User: The target is a DUF86 domain-containing protein from Methanofollis: MHDRERISVILADIDRYCADLKEFQIRSTDDLHDKKTYYAVSMVLFSLLNRVIDLGSEMVMGAALGTPATYRDIFRLLENDGIIDRELNRALSSLVYYRNLLSHEYHTFDESDLMEILTRLPQISYFVQQVRAALR
The starting nanobody, numbered sequentially, is: QVQLVESGGGLVQAGGSLRLSCAASGFIDKPSFMYWYRQAPGKEREWVAAIMGAPSFTEYADSVKGRFTISRDNAKNTVYLQMNSLKPEDTAVYYCYVWKVGKYWGQGTQVTVSA

The predicted pose of the binder on its target:
């Protein structure tokens, strides 16, 4: 059924990355003008978004919800099963867009995009809570 | 047309309390993700609290945790911010914010905390 050990490792990684981002105390784009901070935040956010996708994928596989063709399919399948609601599916699916920007299109990506992801961290916390509830 | 209207701001002494309200209208479906932000003079907007889902999941900025409580009445499409133990550094314009694919801001309500 669910790989509880792998899910536990993924959840711990998400918690650690969120704590790291909180320690940076990024309140606005002004805090991101320092290049070292910009790249550190970018790397942690990229790692965080990948673990969010990994968590969704583990939940799909453990509940046998099908084979997603795309990362967005992961969250659609979780909504269809009732693990997440429609608004959370929309929020997480739109974060896949930023994960792709972080990996592929650096010249169009800037401090405002990082701030957008940072303002969405509570949505990731909500997802973690829904996953923990589903595993009980 | 989407509208977010904040109310309940005012002048209060340090240690006092205020309750802010934000009435949301014009959404076809009820918004799931509702937030409070604030902006002090000369500073950028900062996140204060969020409320998401049913049953409600809430989160708070460290600076307000334990003093502020976000809640909502889904039947009225209204989110509240109960602010207790107010400090002069809480002085700001408080904004209601809804994330629902788009980004929707209210006009803000002034909160002034005197020493």
């Amino acid at each position: 059924m669910h790989d509880r050990e792998r899910i536990s490792v993924i959840l711990a990684d998400i918690d650690r990355y969120c704590a790291d981002l909180k320690e940076f105390q990024i309140r606005s784009t002004d805090d991101l003008h320092d290049k070292k901070t910009y790249y550190a935040v970018s790397m942690v956010l990229f790692s965080l978004l990948n673990r969010v996708i990994d968590l969704g994928s583990e939940m799909v596989m453990g509940a046998a919800l099908g084979t997603p063709a795309t990362y967005r399919d992961i969250f659609r399948l979780l909504e269809n099963d009732g693990i997440i609601d429609r608004e959370l599916n929309r929020a997480l699916s739109s974060l896949v867009y930023y994960r792709n920007l972080l990996s592929h299109e650096y010249h169009t990506f800037d401090e405002s995009d990082l701030m957008e992801i940072l303002t969405r961290l509570p949505q990731i916390s909500y997802f973690v809570q829904q996953v923990r509830a589903a595993l009980r | 047309q989407v509208q977010l209207v904040e109310s309940g701001g005012g002048l209060v002494q340090a240690g006092g309390s205020l309750r802010l309200s934000c009435a949301a209208s014009g959404f076809i479906d009820k918004p799931s993700f509702m937030y409070w932000y604030r902006q002090a003079p000369g500073k950028e907007r900062e996140w204060v609290a969020a409320i998401m889902g049913a049953p409600s999941f809430t989160e708070y900025a460290d600076s307000v945790k334990g003093r502020f409580t976000i809640s909502r009445d889904n039947a009225k499409n209204t989110v509240y911010l109960q602010m207790n133990s107010l400090k002069p550094e809480d002085t700001a314009v408080y904004y209601c914010y809804v994330w629902k694919v788009g980004k929707y801001w209210g006009q803000g309500t002034q909160v002034t905390v005197s020493a």

Reply: All structures and outcomes here come from computation, not from laboratory measurement.

User: What do Met52Val and Lys100Gln do to the nanobody?

Reply: Met52 in CDR2 rests against target Pro122, Gln123 and Tyr126, while Lys100 in CDR3 forms a salt bridge with target Glu87. Predicted binding is greatly reduced, and no reliable pose emerges. Valine may be too short, and glutamine lacks the charge.

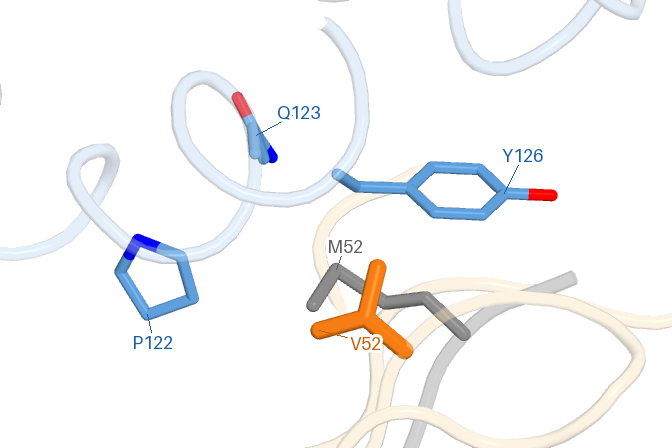
Met52Val beside target Pro122, Gln123 and Tyr126, with the old side chain gray, the new orange and the target blue. The close-ups each come from a single predicted structure, whose polar contacts are dashed; the text counts only contacts that most of the models share.

User: What about Phe57Leu with Trp99Asp?

Reply: Phe57 in CDR2 lies against target Ser125, Tyr126 and Gln129, and Trp99 in CDR3 against target Ala91 and Arg120. The pair comes out far behind in the prediction, with its placement uncertain. Losing aromatic surface is a plausible cause.

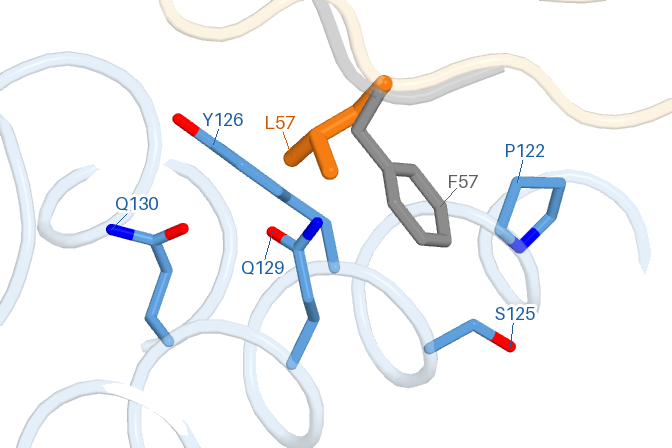
Phe57Leu overlaid on the template's pose, near target Ser125, Tyr126 and Gln129.

User: And Phe57Leu with Gly53Arg?

Reply: Gly53 in CDR2 only grazes target Asp85 and Tyr126, the tyrosine that Phe57 also meets. Predicted affinity is much lower, with no dependable pose. Leu57 is again a suspect, though arginine could also crowd the loop.

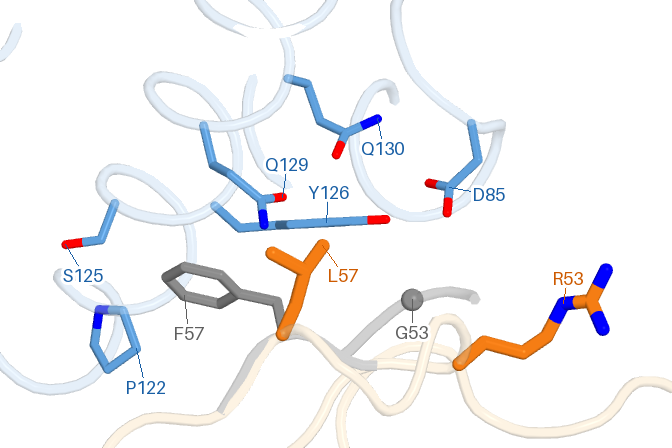
Phe57Leu and Gly53Arg on the template's pose, near target Asp85 and Tyr126.

User: How do Trp99Gln and Val101Asp fare?

Reply: Trp99 touches target Ala91 and Arg120, and Val101 in CDR3 leans on target Arg90. Predicted binding is improved, and this becomes the template. Gln99 only brushes the target, and Asp101 has no consistent partner. In CDR1, Ser32 gains a backbone hydrogen bond to target Glu87, while Phe33 loses touch with target Ala91. A negative charge near Arg90 may help, but the contacts don't clearly explain the gain.

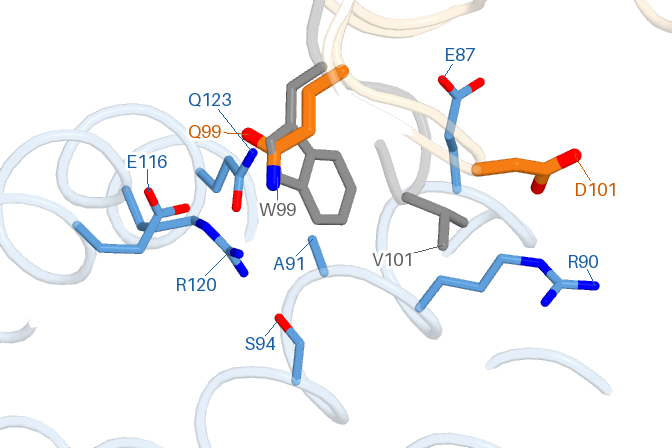
Trp99Gln and Val101Asp near target Arg90, Ala91 and Arg120.

User: What follows from Ser32Ala and Phe57Tyr?

Reply: Ser32 has that bond to target Glu87, and Phe57 covers target Ser125, Tyr126 and Gln129. This step is expected to hurt, so the template stays. Both new residues keep their packing, but the backbone bond disappears, as does the hydrogen bond from binder Glu59 to target Ser125. Those losses may account for the decline.

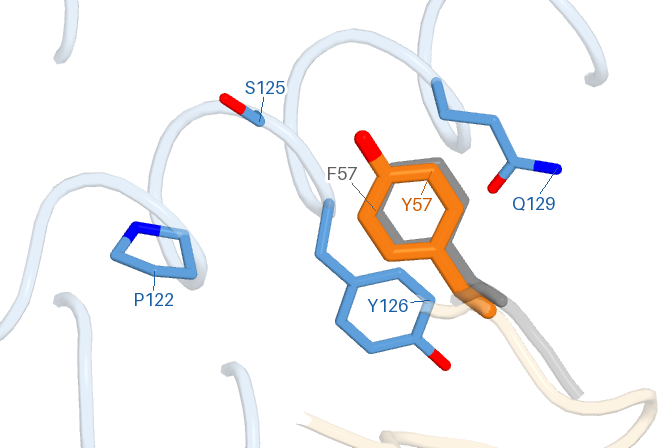
Phe57Tyr beside target Ser125, Tyr126 and Gln129.

User: How about Tyr35Gln with Met52Val?

Reply: Tyr35 in CDR1 hydrogen-bonds to target Gln123, which Met52 also touches. Predicted affinity is far lower, and the pose is unresolved. Both replacements may be too short to reach that part of the target helix.

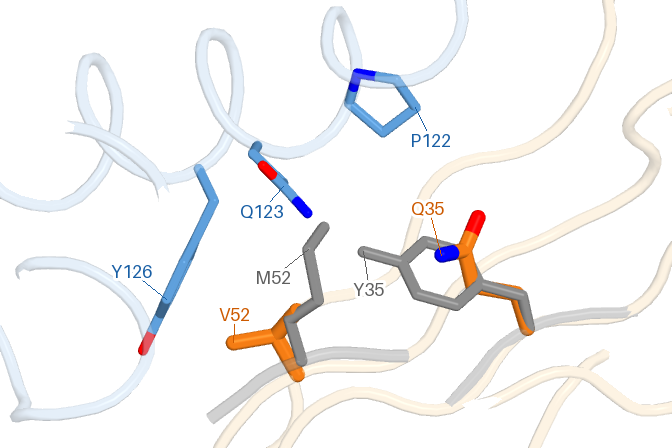
Met52Val and Tyr35Gln on the template's pose, by target Pro122, Gln123 and Tyr126.

User: And Tyr35Ser with Ala50Pro?

Reply: Tyr35 bonds to target Gln123, and Ala50 in CDR2 just reaches target Pro122. The variant falls far behind in the prediction, without a trustworthy pose. Serine probably cannot span tyrosine's distance, and proline may distort the backbone.

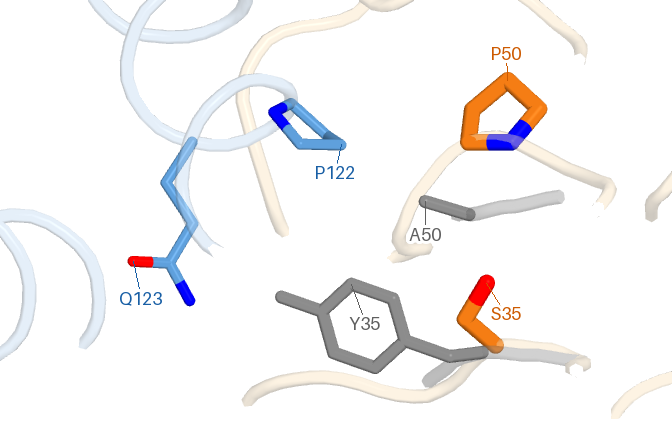
Tyr35Ser and Ala50Pro on the template's pose, by target Pro122 and Gln123.

User: What do Phe33Leu and Gly53Val do?

Reply: Phe33 sits among target Glu87, Leu88, Gln123 and Tyr126, while Gly53 skims target Asp85 and Tyr126. Predicted binding is sharply reduced, leaving no clear pose. Leucine may fill the space between the helices poorly, or valine may not fit in glycine's place.

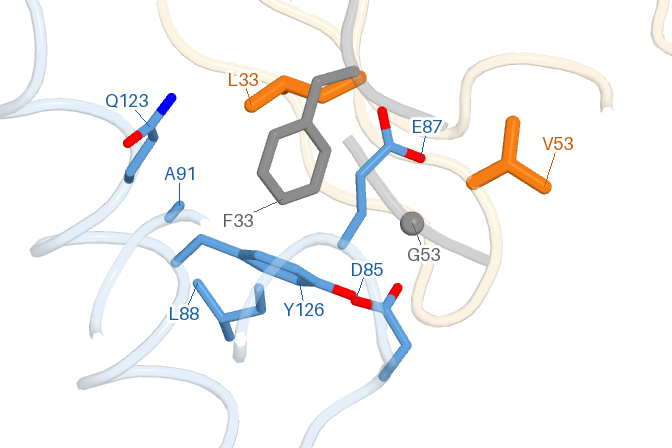
Phe33Leu and Gly53Val on the template's pose, near target Asp85, Leu88 and Tyr126.

User: What about Pro31Lys and Ser32Tyr?

Reply: Both CDR1 residues meet target Glu87, Pro31 faintly and Ser32 through packing and its backbone bond. The mutations are expected to hurt badly, and the placement is uncertain. Although lysine could complement glutamate, removing proline and adding a bulky ring may reshape the loop.

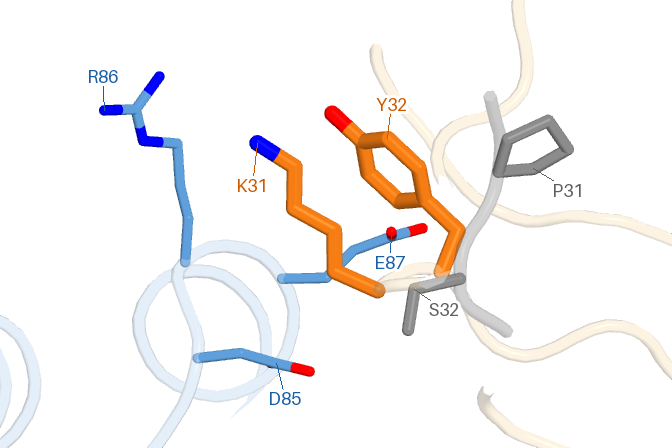
Pro31Lys and Ser32Tyr on the template's pose, near target Asp85, Arg86 and Glu87.

User: And Phe57Tyr with Glu59Ser?

Reply: Both CDR2 residues contact target Ser125, Phe57 by packing and Glu59 by a hydrogen bond. Predicted affinity is much lower, with no reliable pose. Tyr57 keeps a pose when paired with Ala32, which casts suspicion on the shorter side chain at 59.

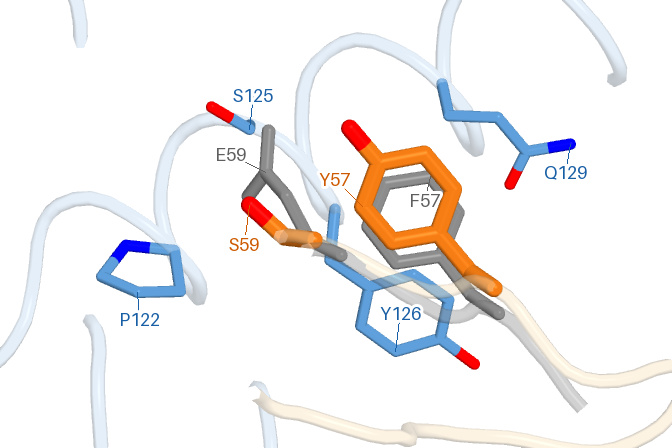
Phe57Tyr and Glu59Ser near target Ser125, Tyr126 and Gln129.

User: How do Tyr35Thr and Phe57Thr compare with the template?

Reply: Tyr35 reaches target Gln123, and Phe57 meets Ser125, Tyr126 and Gln129 along the same target helix. This step lands far behind in the prediction, its pose unsettled. Small threonines probably cannot replace the reach and surface of rings.

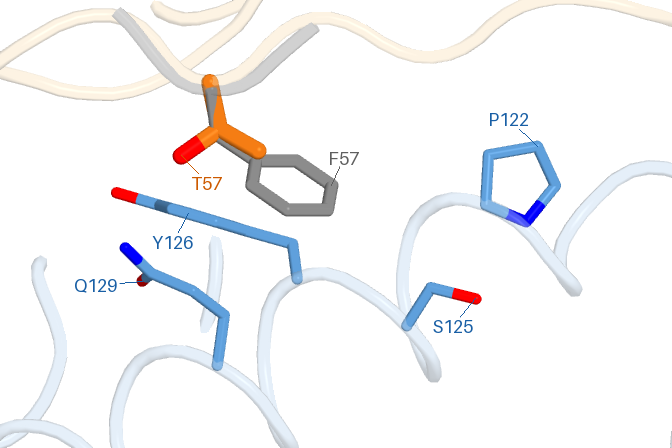
Phe57Thr on the template's pose, beside target Ser125, Tyr126 and Gln129.

User: What of Tyr35His with Glu59Thr?

Reply: Tyr35 and Glu59 hydrogen-bond to target Gln123 and Ser125, respectively. Predicted binding is heavily reduced, without a credible pose. Both replacements can form hydrogen bonds, so length and geometry may matter beyond polarity.

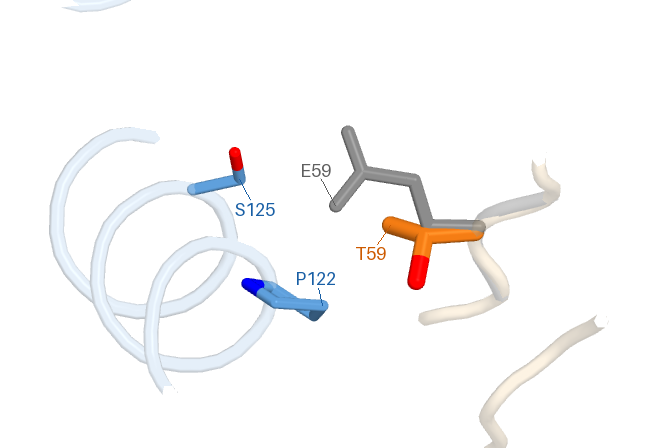
Glu59Thr on the template's pose, near target Pro122 and Ser125.

User: And Met52Gln with Gln99Asn?

Reply: Met52 presses against target Pro122, Gln123 and Tyr126, whereas Gln99 lightly contacts target Glu87, Glu116, Arg120 and Gln123. The pair is expected to hurt greatly, and no firm pose results. A polar amide at 52 may suit the proline and tyrosine rings poorly, though Asn99 could contribute.

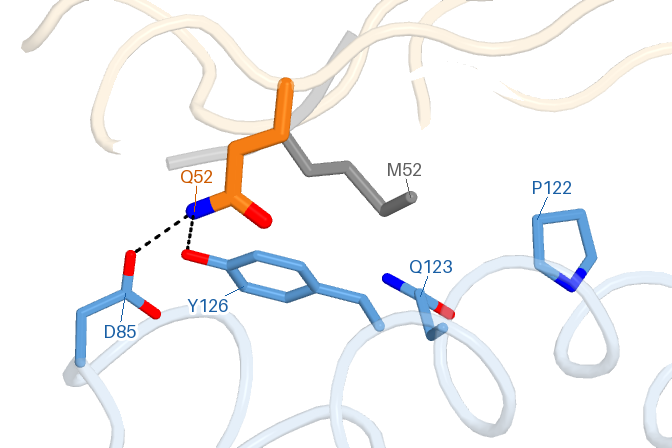
Met52Gln beside target Pro122, Gln123 and Tyr126.

User: What about Met52Leu with Gln99Trp?

Reply: Again Met52 rests on target Pro122, Gln123 and Tyr126, and Gln99 makes only glancing contacts. Predicted affinity is higher, making this the template. Leu52 keeps methionine's partners, and Trp99 lies against target Arg90, Ala91 and Arg120. Binder Asp101 now forms a salt bridge with target Arg90 and binder Ala50 settles against target Pro122, although Ser32 lets go of target Glu87. Leucine likely preserves the hydrophobic fit while tryptophan may steady CDR3, but their contributions cannot be separated.

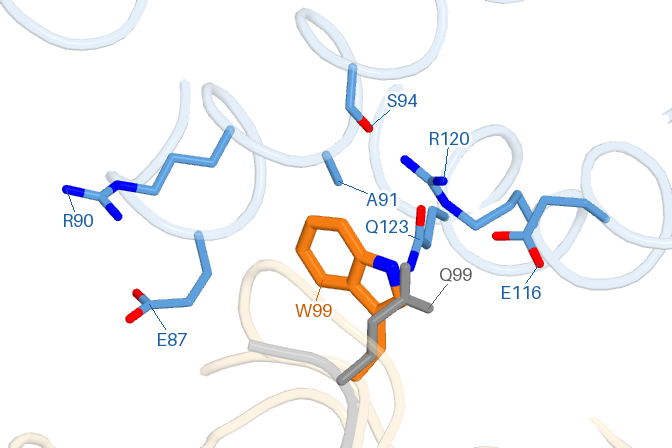
Gln99Trp near target Arg90, Ala91 and Arg120.

User: What do Ala54Ile and Trp99Ile do?

Reply: Ala54 in CDR2 grazes target Tyr126, and Trp99 spans target Arg90, Ala91 and Arg120. The variant comes out far behind in the prediction, with no dependable placement. Isoleucine may offer too little flat surface at 99 or too much bulk at 54.

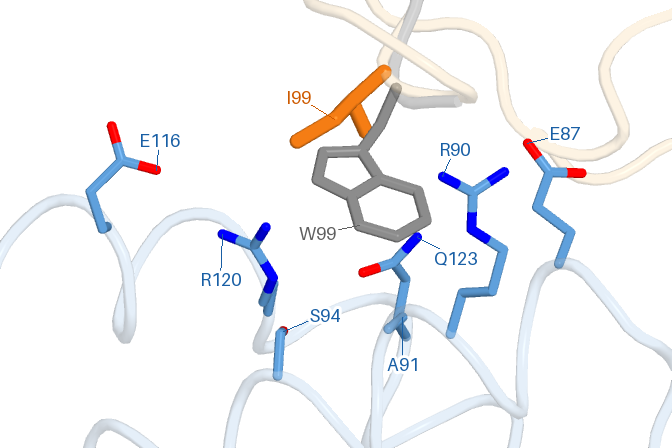
Trp99Ile near target Arg90, Ala91 and Arg120.

User: And Gly53Leu with Trp99Leu?

Reply: Gly53 lies just within reach of target Asp85 and Tyr126, and Trp99 covers target Arg90, Ala91 and Arg120. Predicted binding is strongly reduced, and the pose is unclear. Leucine may crowd position 53, and at 99 it has no ring to lay against the arginines.

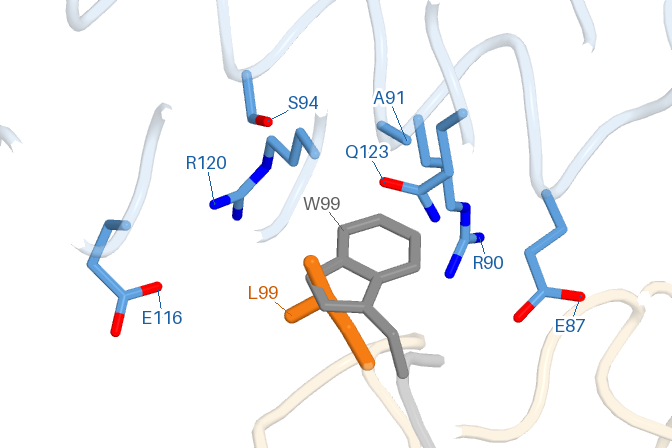
Trp99Leu near target Arg90, Ala91 and Arg120.

User: How do Gly53Ile and Asp101Asn fare?

Reply: Gly53 skims target Asp85 and Tyr126, while Asp101 pairs with target Arg90. Predicted affinity is far lower, with no convincing pose. Neutral asparagine cannot make the salt bridge, and isoleucine may strain the loop, so either could be responsible.

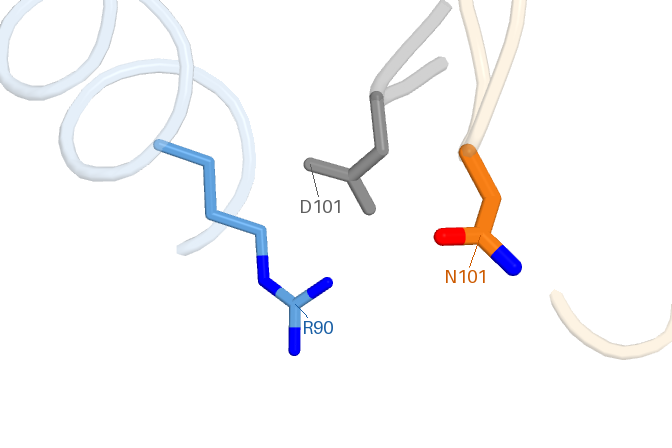
Asp101Asn on the template's pose, beside target Arg90.

User: Which design is best overall?

Reply: The template carrying Met52Leu and Val101Asp, with Trp99 restored, comes out far ahead of the start in the prediction: QVQLVESGGGLVQAGGSLRLSCAASGFIDKPSFMYWYRQAPGKEREWVAAILGAPSFTEYADSVKGRFTISRDNAKNTVYLQMNSLKPEDTAVYYCYVWKDGKYWGQGTQVTVSA

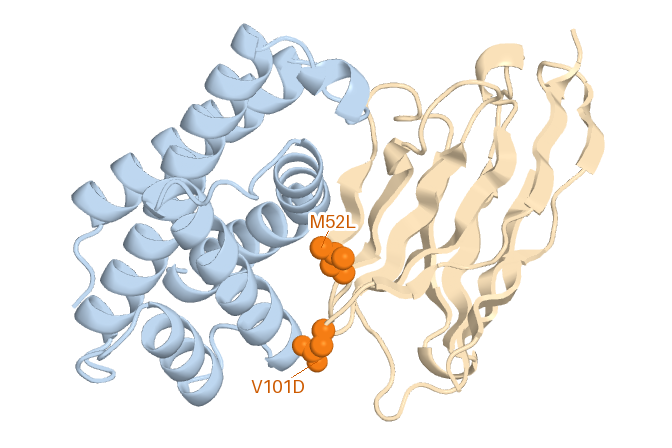
The final complex, with the target pale blue, the binder pale orange, and Leu52 and Asp101 as orange spheres.

User: What does this target want from a binder?

Reply: The predictions favor hydrophobic cover along the target helix from Pro122 to Gln129: aromatic Phe33 and Phe57, nonpolar Leu52, small Ala50 and framework Trp47. Long polar side chains, binder Tyr35 and Glu59, hydrogen-bond to target Gln123 and Ser125. The best design lays Trp99 across target Arg90, Ala91 and Arg120, though glutamine is workable there alongside Asp101.

Complementary charges surround this core. Binder Lys100 and Lys103 pair with target Glu87 and Glu116, and binder Asp101, Asp62 and Glu46 with target Arg90, Lys22 and Arg27.

The predictions disfavor enlarging Gly53, shortening Tyr35 or Glu59, removing the ring at 33 or 57, and placing valine or glutamine at 52 or aliphatic residues at 99. Because every step pairs mutations, each single-position preference remains an inference.